The target is a bacterial Knr4/Smi1-like domain-containing protein.

Target sequence: MFDNIDFKSFWRESEYINKVCTGDNLTDEMVQEAEKRLGVKLPKSYIELMKTQNGGKPNKNVWFDEKNRYRVDLEEFYSISEKKEDSIFGKFGNEFWYDEWEYPRNVGVIIADTISGGHEMIYLDYRNCGKDGEPRVSICIQEDDFEIIVLAYNFEEFILGLRASEEIE

Starting nanobody, numbered sequentially along the chain: QLQLVESGGGLVQAGGSMRLSCAASGFSNILFMGWHRQAPGKQRELVAKIFPKNTEYDDSVKGRFTISRDNTKNTVYLQMNSLKVEDTAVYYCAAYLKTSGERGDYWGQGTQVTVSS

The predicted pose of the binder on its target:
């Protein structure tokens, strides 16, 4: 799936991140259970990445649209688990953001946040493909009436487009 | 310059009421806030938490204490009614953060509540 990415350098290494963010190693059984709970098929590229480390913070964390001068700074990919508070199914997972922060449930699955601390959420966006299709990657901006901006047409494209902060002026 | 500042503590007779306040400044990403208390010789324990839409209470204070927030001031209150001697403690405001660095609870310096019989 990812032909030219170095997975050893994708994830920021930290004992704090391992304690707080990273879940148990992702197995096929955990993926199947997650898909059942979420009601969607997860992209193969997303599963491939999360199998290298189940949640954490990327070293290359900036998505940038040069044409529109729009920058997104990712913070954390939520683990596919329940045990960490910041996991897909944890205390501050998808249901928390839908219920307490009113993020739209009908877009898809919240998989990551930004340095905004909860005011922007990254979705696997199933609106144009249905639950079994290939989702886009979108950002939902809480302070702009939950405006949704498509960042990439699939998860692999999204990840390959990420850059280090020093590559952006 | 993250700061949590508690106020409103003091001495009150059993059966009385008291209102605590906690003002948060320098925080941009608070997920929720709450109150904890620590009686002499005991471990710090949860009293109440407040989320954007929901509240949670320890069973020992449910129905007597009410946590609330001022949406315009980033300030949280604890209304304490029907106070008992066993409510005597230092009350701490806490904020739970989602930050780019480390996650953690931040604590105020505490305010003493003393309930006399």
């Amino acid at each position: 799936m990812f032909d030219n990415i170095d997975f050893k350098s994708f994830w920021r290494e930290s004992e704090y991140i391992n304690k707080v963010c990273t879940g148990d190693n992702l197995t096929d059984e955990m993926v199947q259970e997650a898909e059942k709970r979420l009601g969607v098929k997860l992209p193969k590229s997303y599963i491939e990445l999360m199998k290298t480390q189940n949640g954490g913070k990327p070293n290359k964390n900036v998505w940038f649209d040069e044409k529109n001068r729009y920058r997104v700074d990712l913070e954390e990919f939520y683990s596919i688990s329940e045990k960490k508070e910041d996991s897909i199914f944890g205390k501050f997972g998808n249901e928390f953001w839908y219920d307490e922060w009113e993020y739209p449930r009908n877009v898809g699955v919240i998989i990551a946040d930004t340095i905004s601390g909860g005011h922007e959420m990254i979705y696997l966006d199933y609106r144009n493909c249905g639950k079994d299709g290939e989702p886009r990657v979108s950002i939902c901006i809480q302070e702009d009436d939950f405006e949704i901006i498509v960042l990439a047409y699939n998860f692999e494209e999204f990840i390959l487009g990420l850059r280090a902060s020093e590559e952006i002026e | 310059q993250l700061q949590l500042v508690e106020s409103g503590g003091g001495l009150v007779q059993a059966g009385g009421s008291m209102r605590l306040s906690c003002a948060a400044s320098g925080f941009s990403n608070i997920l929720f806030m709450g109150w904890h208390r620590q009686a002499p010789g005991k471990q710090r324990e949860l009293v109440a938490k407040i989320f954007p839409k929901n509240t949670e209470y320890d069973d020992s204070v449910k129905g007597r204490f009410t946590i609330s927030r001022d949406n315009t001031k980033n300030t949280v209150y604890l209304q304490m009614n029907s106070l008992k001697v066993e409510d005597t403690a230092v009350y701490y405001c806490a904020a739970y953060l989602k930050t780019s660095g480390e996650r953690g609870d931040y604590w105020g310096q505490g305010t003493q509540v003393t309930v006399s019989s």

Nothing here was measured: every structure and every outcome is a computed prediction.

## Pro52→Gly

The starting nanobody, our first template, has no reliable pose, so the partners of its CDR2 residue Pro52 are unknown. With glycine there, it is predicted to bind more weakly. The pose stays unresolved, though a floppier loop could be the cost.

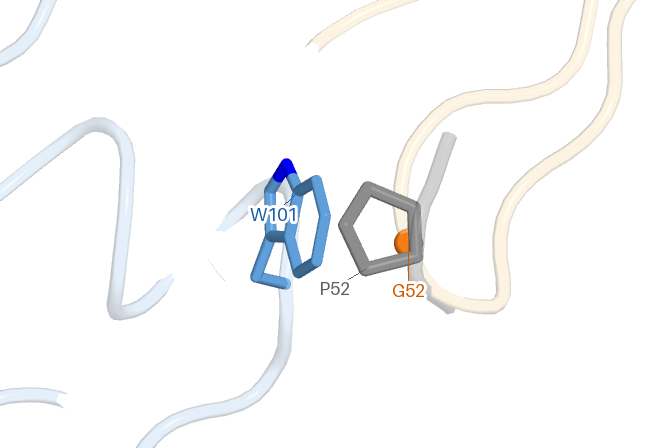
Pro52→Gly near target Trp101, with the old binder overlaid on the new pose, the old residue gray, the new one orange and the target blue. The close-ups each come from a single predicted structure, whose polar contacts are dashed; the text counts only contacts that most of the models share.

## Leu31→Asp

This substitution puts a charge on CDR1 in place of Leu31, whose contacts are also unknown. The mutant is predicted to bind more weakly, and no trustworthy pose shows why.

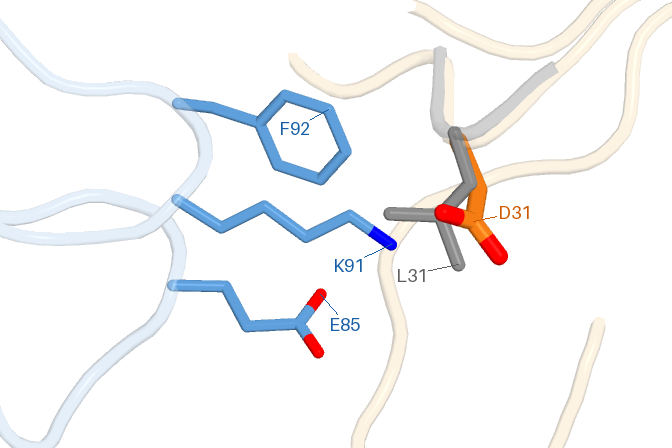
Leu31→Asp near target Glu85, Lys91 and Phe92, with the old binder overlaid on the new pose.

## Arg103→Trp

In CDR3, an arginine with no assignable partners becomes an aromatic residue. This mutant is predicted to bind more tightly and becomes the template. A defined pose emerges, with Trp103 hydrogen-bonding to target Asp86 and resting against Asp86 and Phe92. The indole probably suits this spot by offering both a donor and a broad nonpolar face.

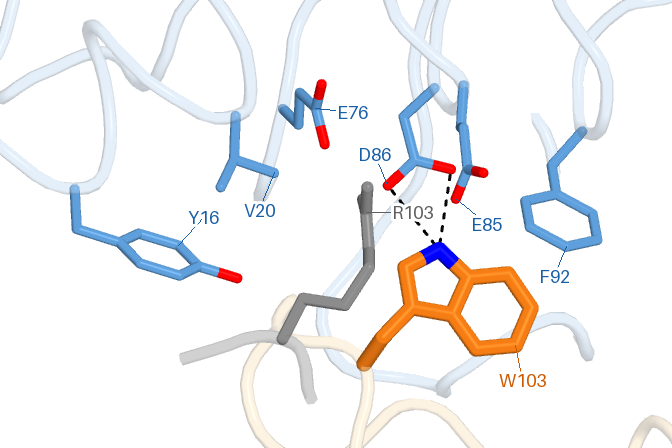
Arg103→Trp among target residues including Tyr16, Asp86 and Phe92.

## Pro52→Lys + Gly101→Leu + Glu102→Ala

Binder Pro52 sits against target Glu100 and Trp101. In CDR3, Gly101 grazes target Lys57, Glu75 and Glu76, while Glu102 leans on target Tyr16. With all three replaced, the nanobody is predicted to bind far more weakly. Its pose becomes uncertain. Losing the fit between proline and tryptophan may contribute, but no substitution is isolated.

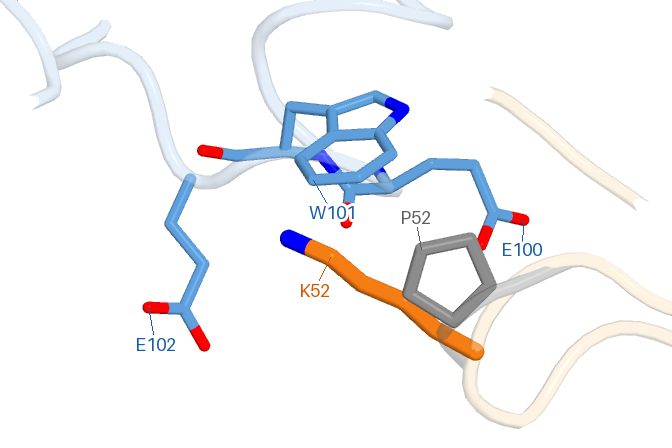
Pro52→Lys laid onto the template's pose, beside target Glu100, Trp101 and Glu102.

## Gly101→Tyr

Now only Gly101 changes, at its glancing contact with target Lys57, Glu75 and Glu76. The mutant is predicted to bind more weakly. It cannot be placed reliably, so perhaps this template's loop accommodates a large side chain poorly.

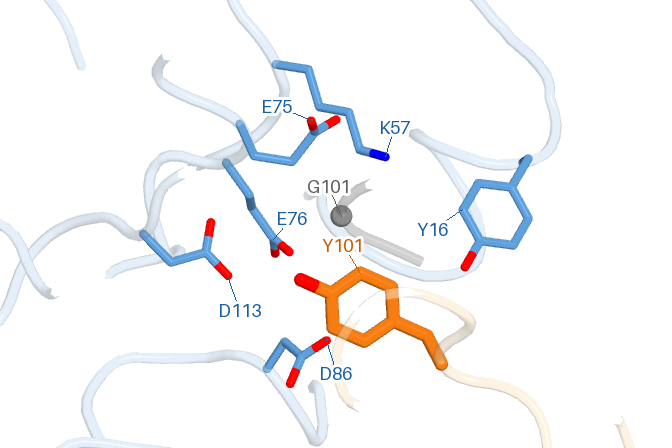
Gly101→Tyr laid onto the template's pose, near target Tyr16, Lys57, Glu75 and Glu76.

## Tyr96→Phe + Gly101→Tyr + Trp103→Arg

The same tyrosine joins two other CDR3 substitutions. Tyr96 has no consistent target partner, whereas Trp103 touches target Asp86 and Phe92. The combination is predicted to bind much more weakly. With no dependable pose, the loss cannot be divided among the three.

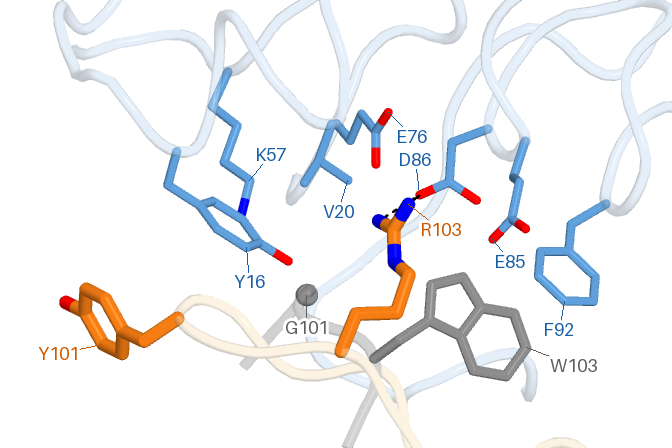
Trp103→Arg and Gly101→Tyr with target Tyr16, Glu85, Asp86 and Phe92.

## Lys53→Arg + Asn54→Ile + Gly101→Glu

In CDR2, Asn54 and the backbone of Lys53 hydrogen-bond to target Glu100, and Lys53 forms a salt bridge with target Glu102. Changing both, along with the lightly engaged Gly101, gives a mutant predicted to bind far more weakly. No clear pose remains. Isoleucine lacks asparagine's polar amide, and the new glutamate might repel target Glu75 and Glu76, so either could contribute.

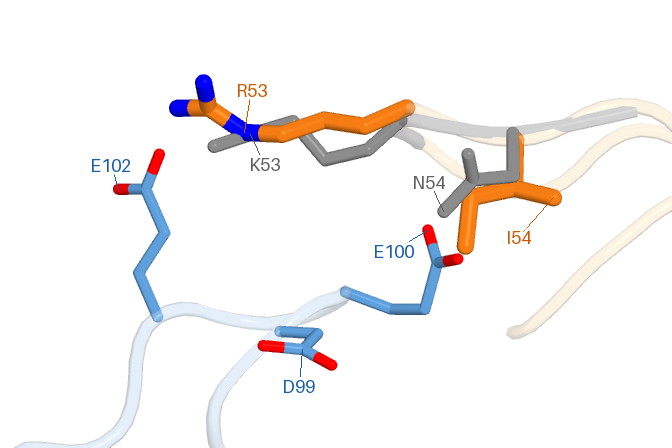
Lys53→Arg and Asn54→Ile laid onto the template's pose, beside target Asp99, Glu100 and Glu102.

## Glu56→Gln + Lys98→Leu + Ser100→Tyr

CDR2's Glu56 pairs with target Lys91. In CDR3, Lys98 forms salt bridges with target Asp86 and Asp113, and Ser100 brushes target Lys57 and Glu75. This mutant is predicted to bind much more weakly, and its placement is unclear. Removing a positive charge from between two aspartates is a plausible cause, though not tested alone.

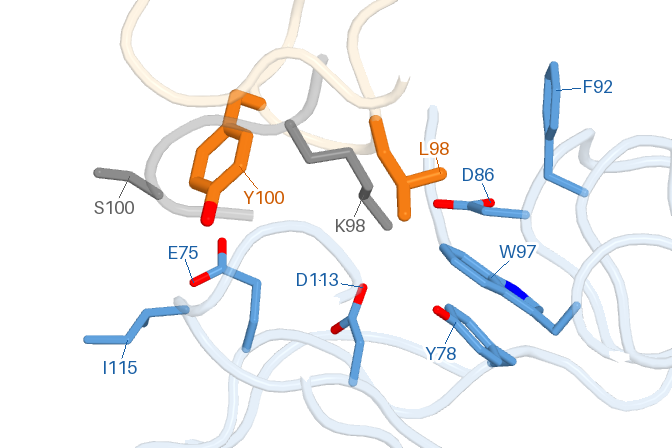
Lys98→Leu and Ser100→Tyr with target Glu75, Asp86, Trp97 and Asp113.

## Asn29→Gln + Gly101→His + Glu102→Ile

CDR1's Asn29 touches target His119, Gly101 skims the surface, and binder Glu102 meets target Tyr16. The triple mutant is predicted to bind more weakly.

Gln29 hydrogen-bonds to target His119 and reaches Gly117. His101 lies against target Tyr16 and Val20 and bonds to Asp86, while binder Lys98 picks up target Trp97. However, Ile102 has no lasting contact, and the bridge from Glu56 to target Lys91 disappears. Those losses may outweigh the gains, but the contacts do not settle it.

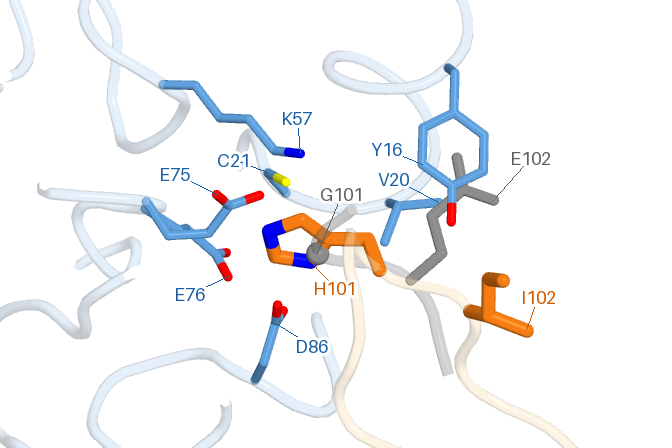
Gly101→His and Glu102→Ile near target Tyr16, Val20 and Asp86, with the old binder overlaid on the new pose.

## Tyr96→Phe

This removes just the hydroxyl from binder Tyr96, which has no persistent target contact in the template. The nanobody is predicted to bind far more weakly and loses its defined pose. Direct contacts do not explain this, although the hydroxyl may support CDR3's shape. It may also account for some of the loss in the earlier triple mutant carrying this substitution.

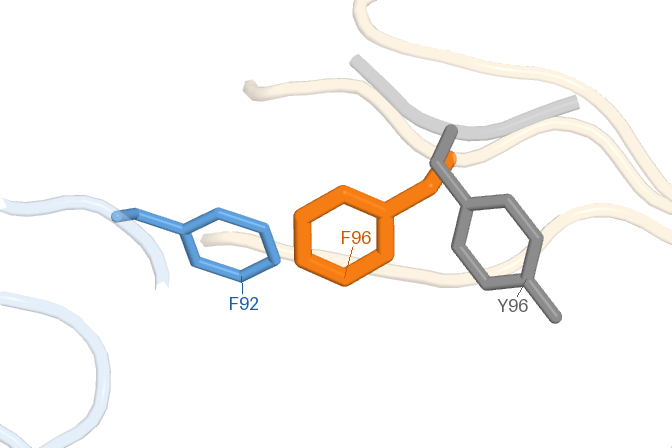
Tyr96→Phe beside target Phe92.

## Lys53→Gly + Gly101→Tyr + Trp103→Arg

Lys53 contacts target Glu100 and Glu102, Gly101 hardly reaches the target, and Trp103 lies on target Asp86 and Phe92. Replacing them yields a mutant predicted to bind far more tightly, and it becomes the template.

The pose shifts. Gly53 makes a backbone-to-backbone hydrogen bond with target Glu100, while Tyr101 only grazes target Tyr16. The restored Arg103 hydrogen-bonds to target Tyr16, touches Val20 and forms salt bridges with Glu85 and Asp86. Binder Leu31 and Tyr96 take over from Phe32 against target Phe92, with Leu31 no longer packed against target Trp101. Binder Lys49 escapes the like charge of target Lys91, although Glu56 now sits near target Glu100.

Glycine may let CDR2 settle differently, bringing arginine to an acidic patch. No single substitution can take the credit, and the other two both appeared in mutants predicted to bind more weakly, so context evidently matters.

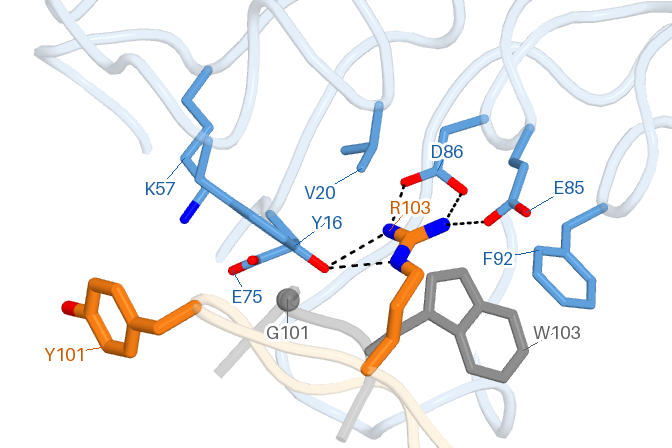
Trp103→Arg and Gly101→Tyr with target Tyr16, Val20, Glu85 and Asp86.

## Glu102→Met

In the new template, binder Glu102 makes only faint contact with target Tyr16. The methionine mutant is predicted to bind much more weakly. Met102 is just as peripheral, but Arg103 trades target Glu85 for Glu76, Tyr96 bonds to target Glu85, and Phe32 regains target Phe92. The glutamate may act indirectly, by helping to position its loop.

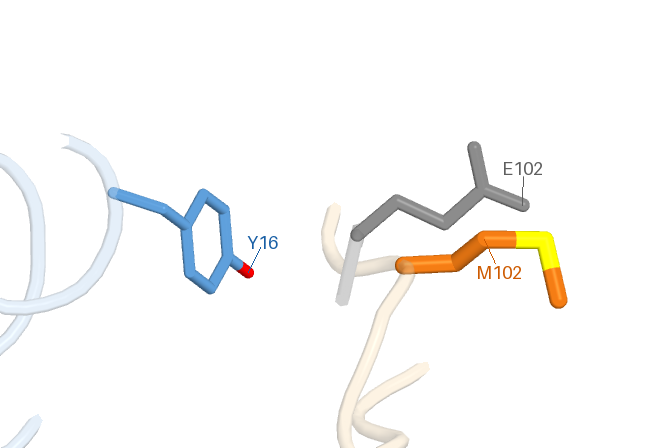
Glu102→Met beside target Tyr16.

## Phe51→Ile + Glu56→Arg + Glu102→Arg

CDR2's Phe51 nestles against target Phe96 and Glu100, Glu56 lies near that same glutamate, and binder Glu102 skims target Tyr16. With these three changed, the nanobody is predicted to bind far more weakly. There is no reliable pose to inspect, but losing the aromatic ring or the CDR3 glutamate could be responsible.

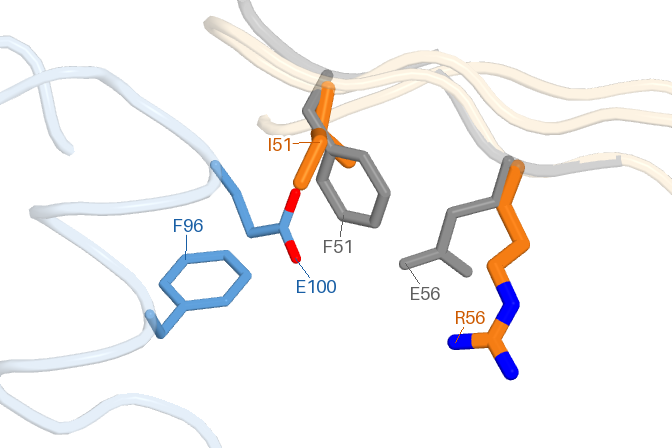
Glu56→Arg and Phe51→Ile laid onto the template's pose, beside target Phe96 and Glu100.

## Glu56→Arg

Alone, this substitution reverses a negative charge lying close to target Glu100. The mutant is predicted to bind more weakly. Arg56 does form a salt bridge with Glu100, and binder Phe32, Tyr96 and Lys98 add contacts with target Phe92, Glu85 and Asp86, respectively. These gains leave the result unexplained: a new salt bridge need not improve the whole interface.

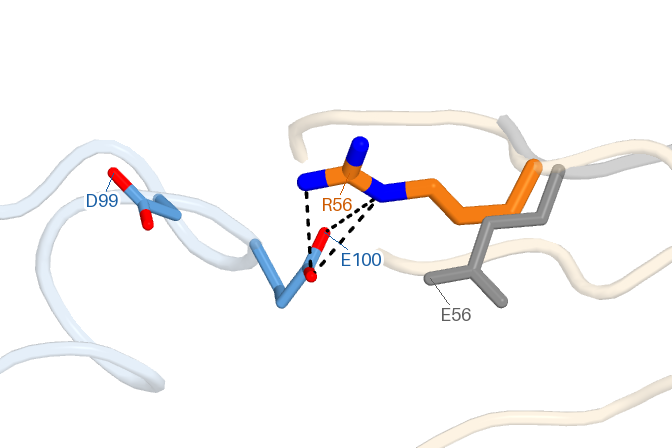
Glu56→Arg beside target Asp99 and Glu100.

## Asn29→Arg + Leu31→Ile + Thr99→Ser

Asn29 rests on target Gly117. Leu31 touches target Phe92 and makes a backbone hydrogen bond to Trp101, while CDR3's Thr99 brushes target Tyr16. This mutant is predicted to bind much more weakly and has no settled pose. Arginine's bulk or isoleucine's branching might disturb CDR1, but their effects cannot be separated.

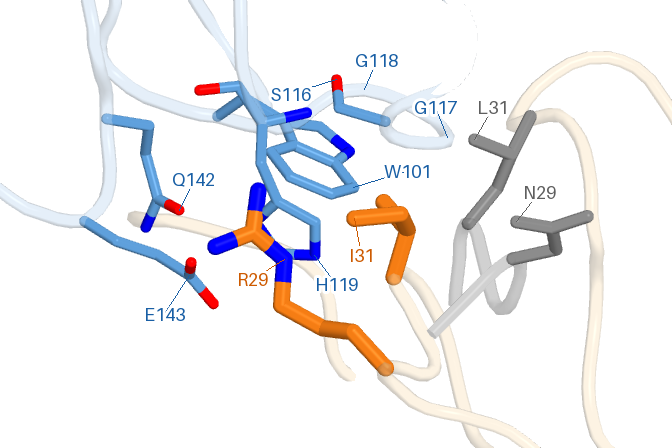
Leu31→Ile and Asn29→Arg laid onto the template's pose, near target Trp101, Gly117 and His119.

## What the predictions favor

The best design is the starting nanobody with Lys53→Gly + Gly101→Tyr, position 103 having returned to arginine. It has a confidently modelled interface and is predicted to bind far more tightly than the start.

Final sequence: QLQLVESGGGLVQAGGSMRLSCAASGFSNILFMGWHRQAPGKQRELVAKIFPGNTEYDDSVKGRFTISRDNTKNTVYLQMNSLKVEDTAVYYCAAYLKTSYERGDYWGQGTQVTVSS

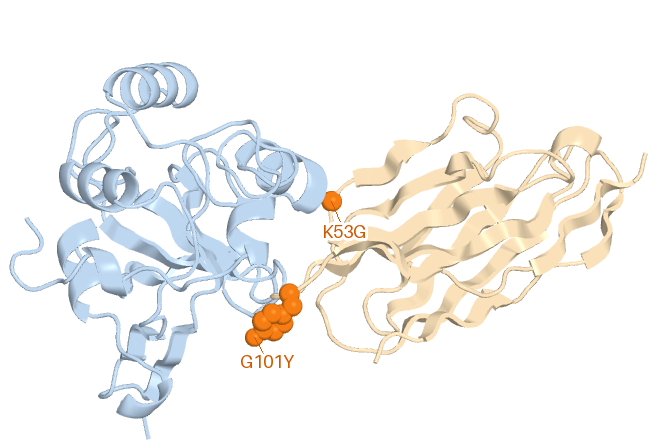
The final complex, with the target pale blue, the binder pale orange and the changes at binder positions 53 and 101 as orange spheres.

In CDR3, the predictions favor positive side chains facing the target's acids: Lys98 for Asp86 and Asp113, and Arg103 for Glu85 and Asp86. Arginine's advantage over tryptophan appears only alongside Gly53 and Tyr101, so those three are best kept together. Small or polar residues supply hydrogen bonds, from Gly53 and Asn54 to target Glu100 and from Ser100 to target Lys57 and Glu75.

The target's aromatic residues take hydrophobic partners: binder Leu31 and Tyr96 on Phe92, binder Phe51 on Phe96, and binder Pro52 on Trp101. Compact Asn29 fits against target Gly117. Many of these preferences rest on modelled contacts and combined substitutions.

Single substitutions give the clearest warnings. The predictions disfavor removing the hydroxyl of binder Tyr96, replacing binder Glu102 with methionine, or turning Glu56 into arginine, even where the local contacts make the change look harmless or helpful.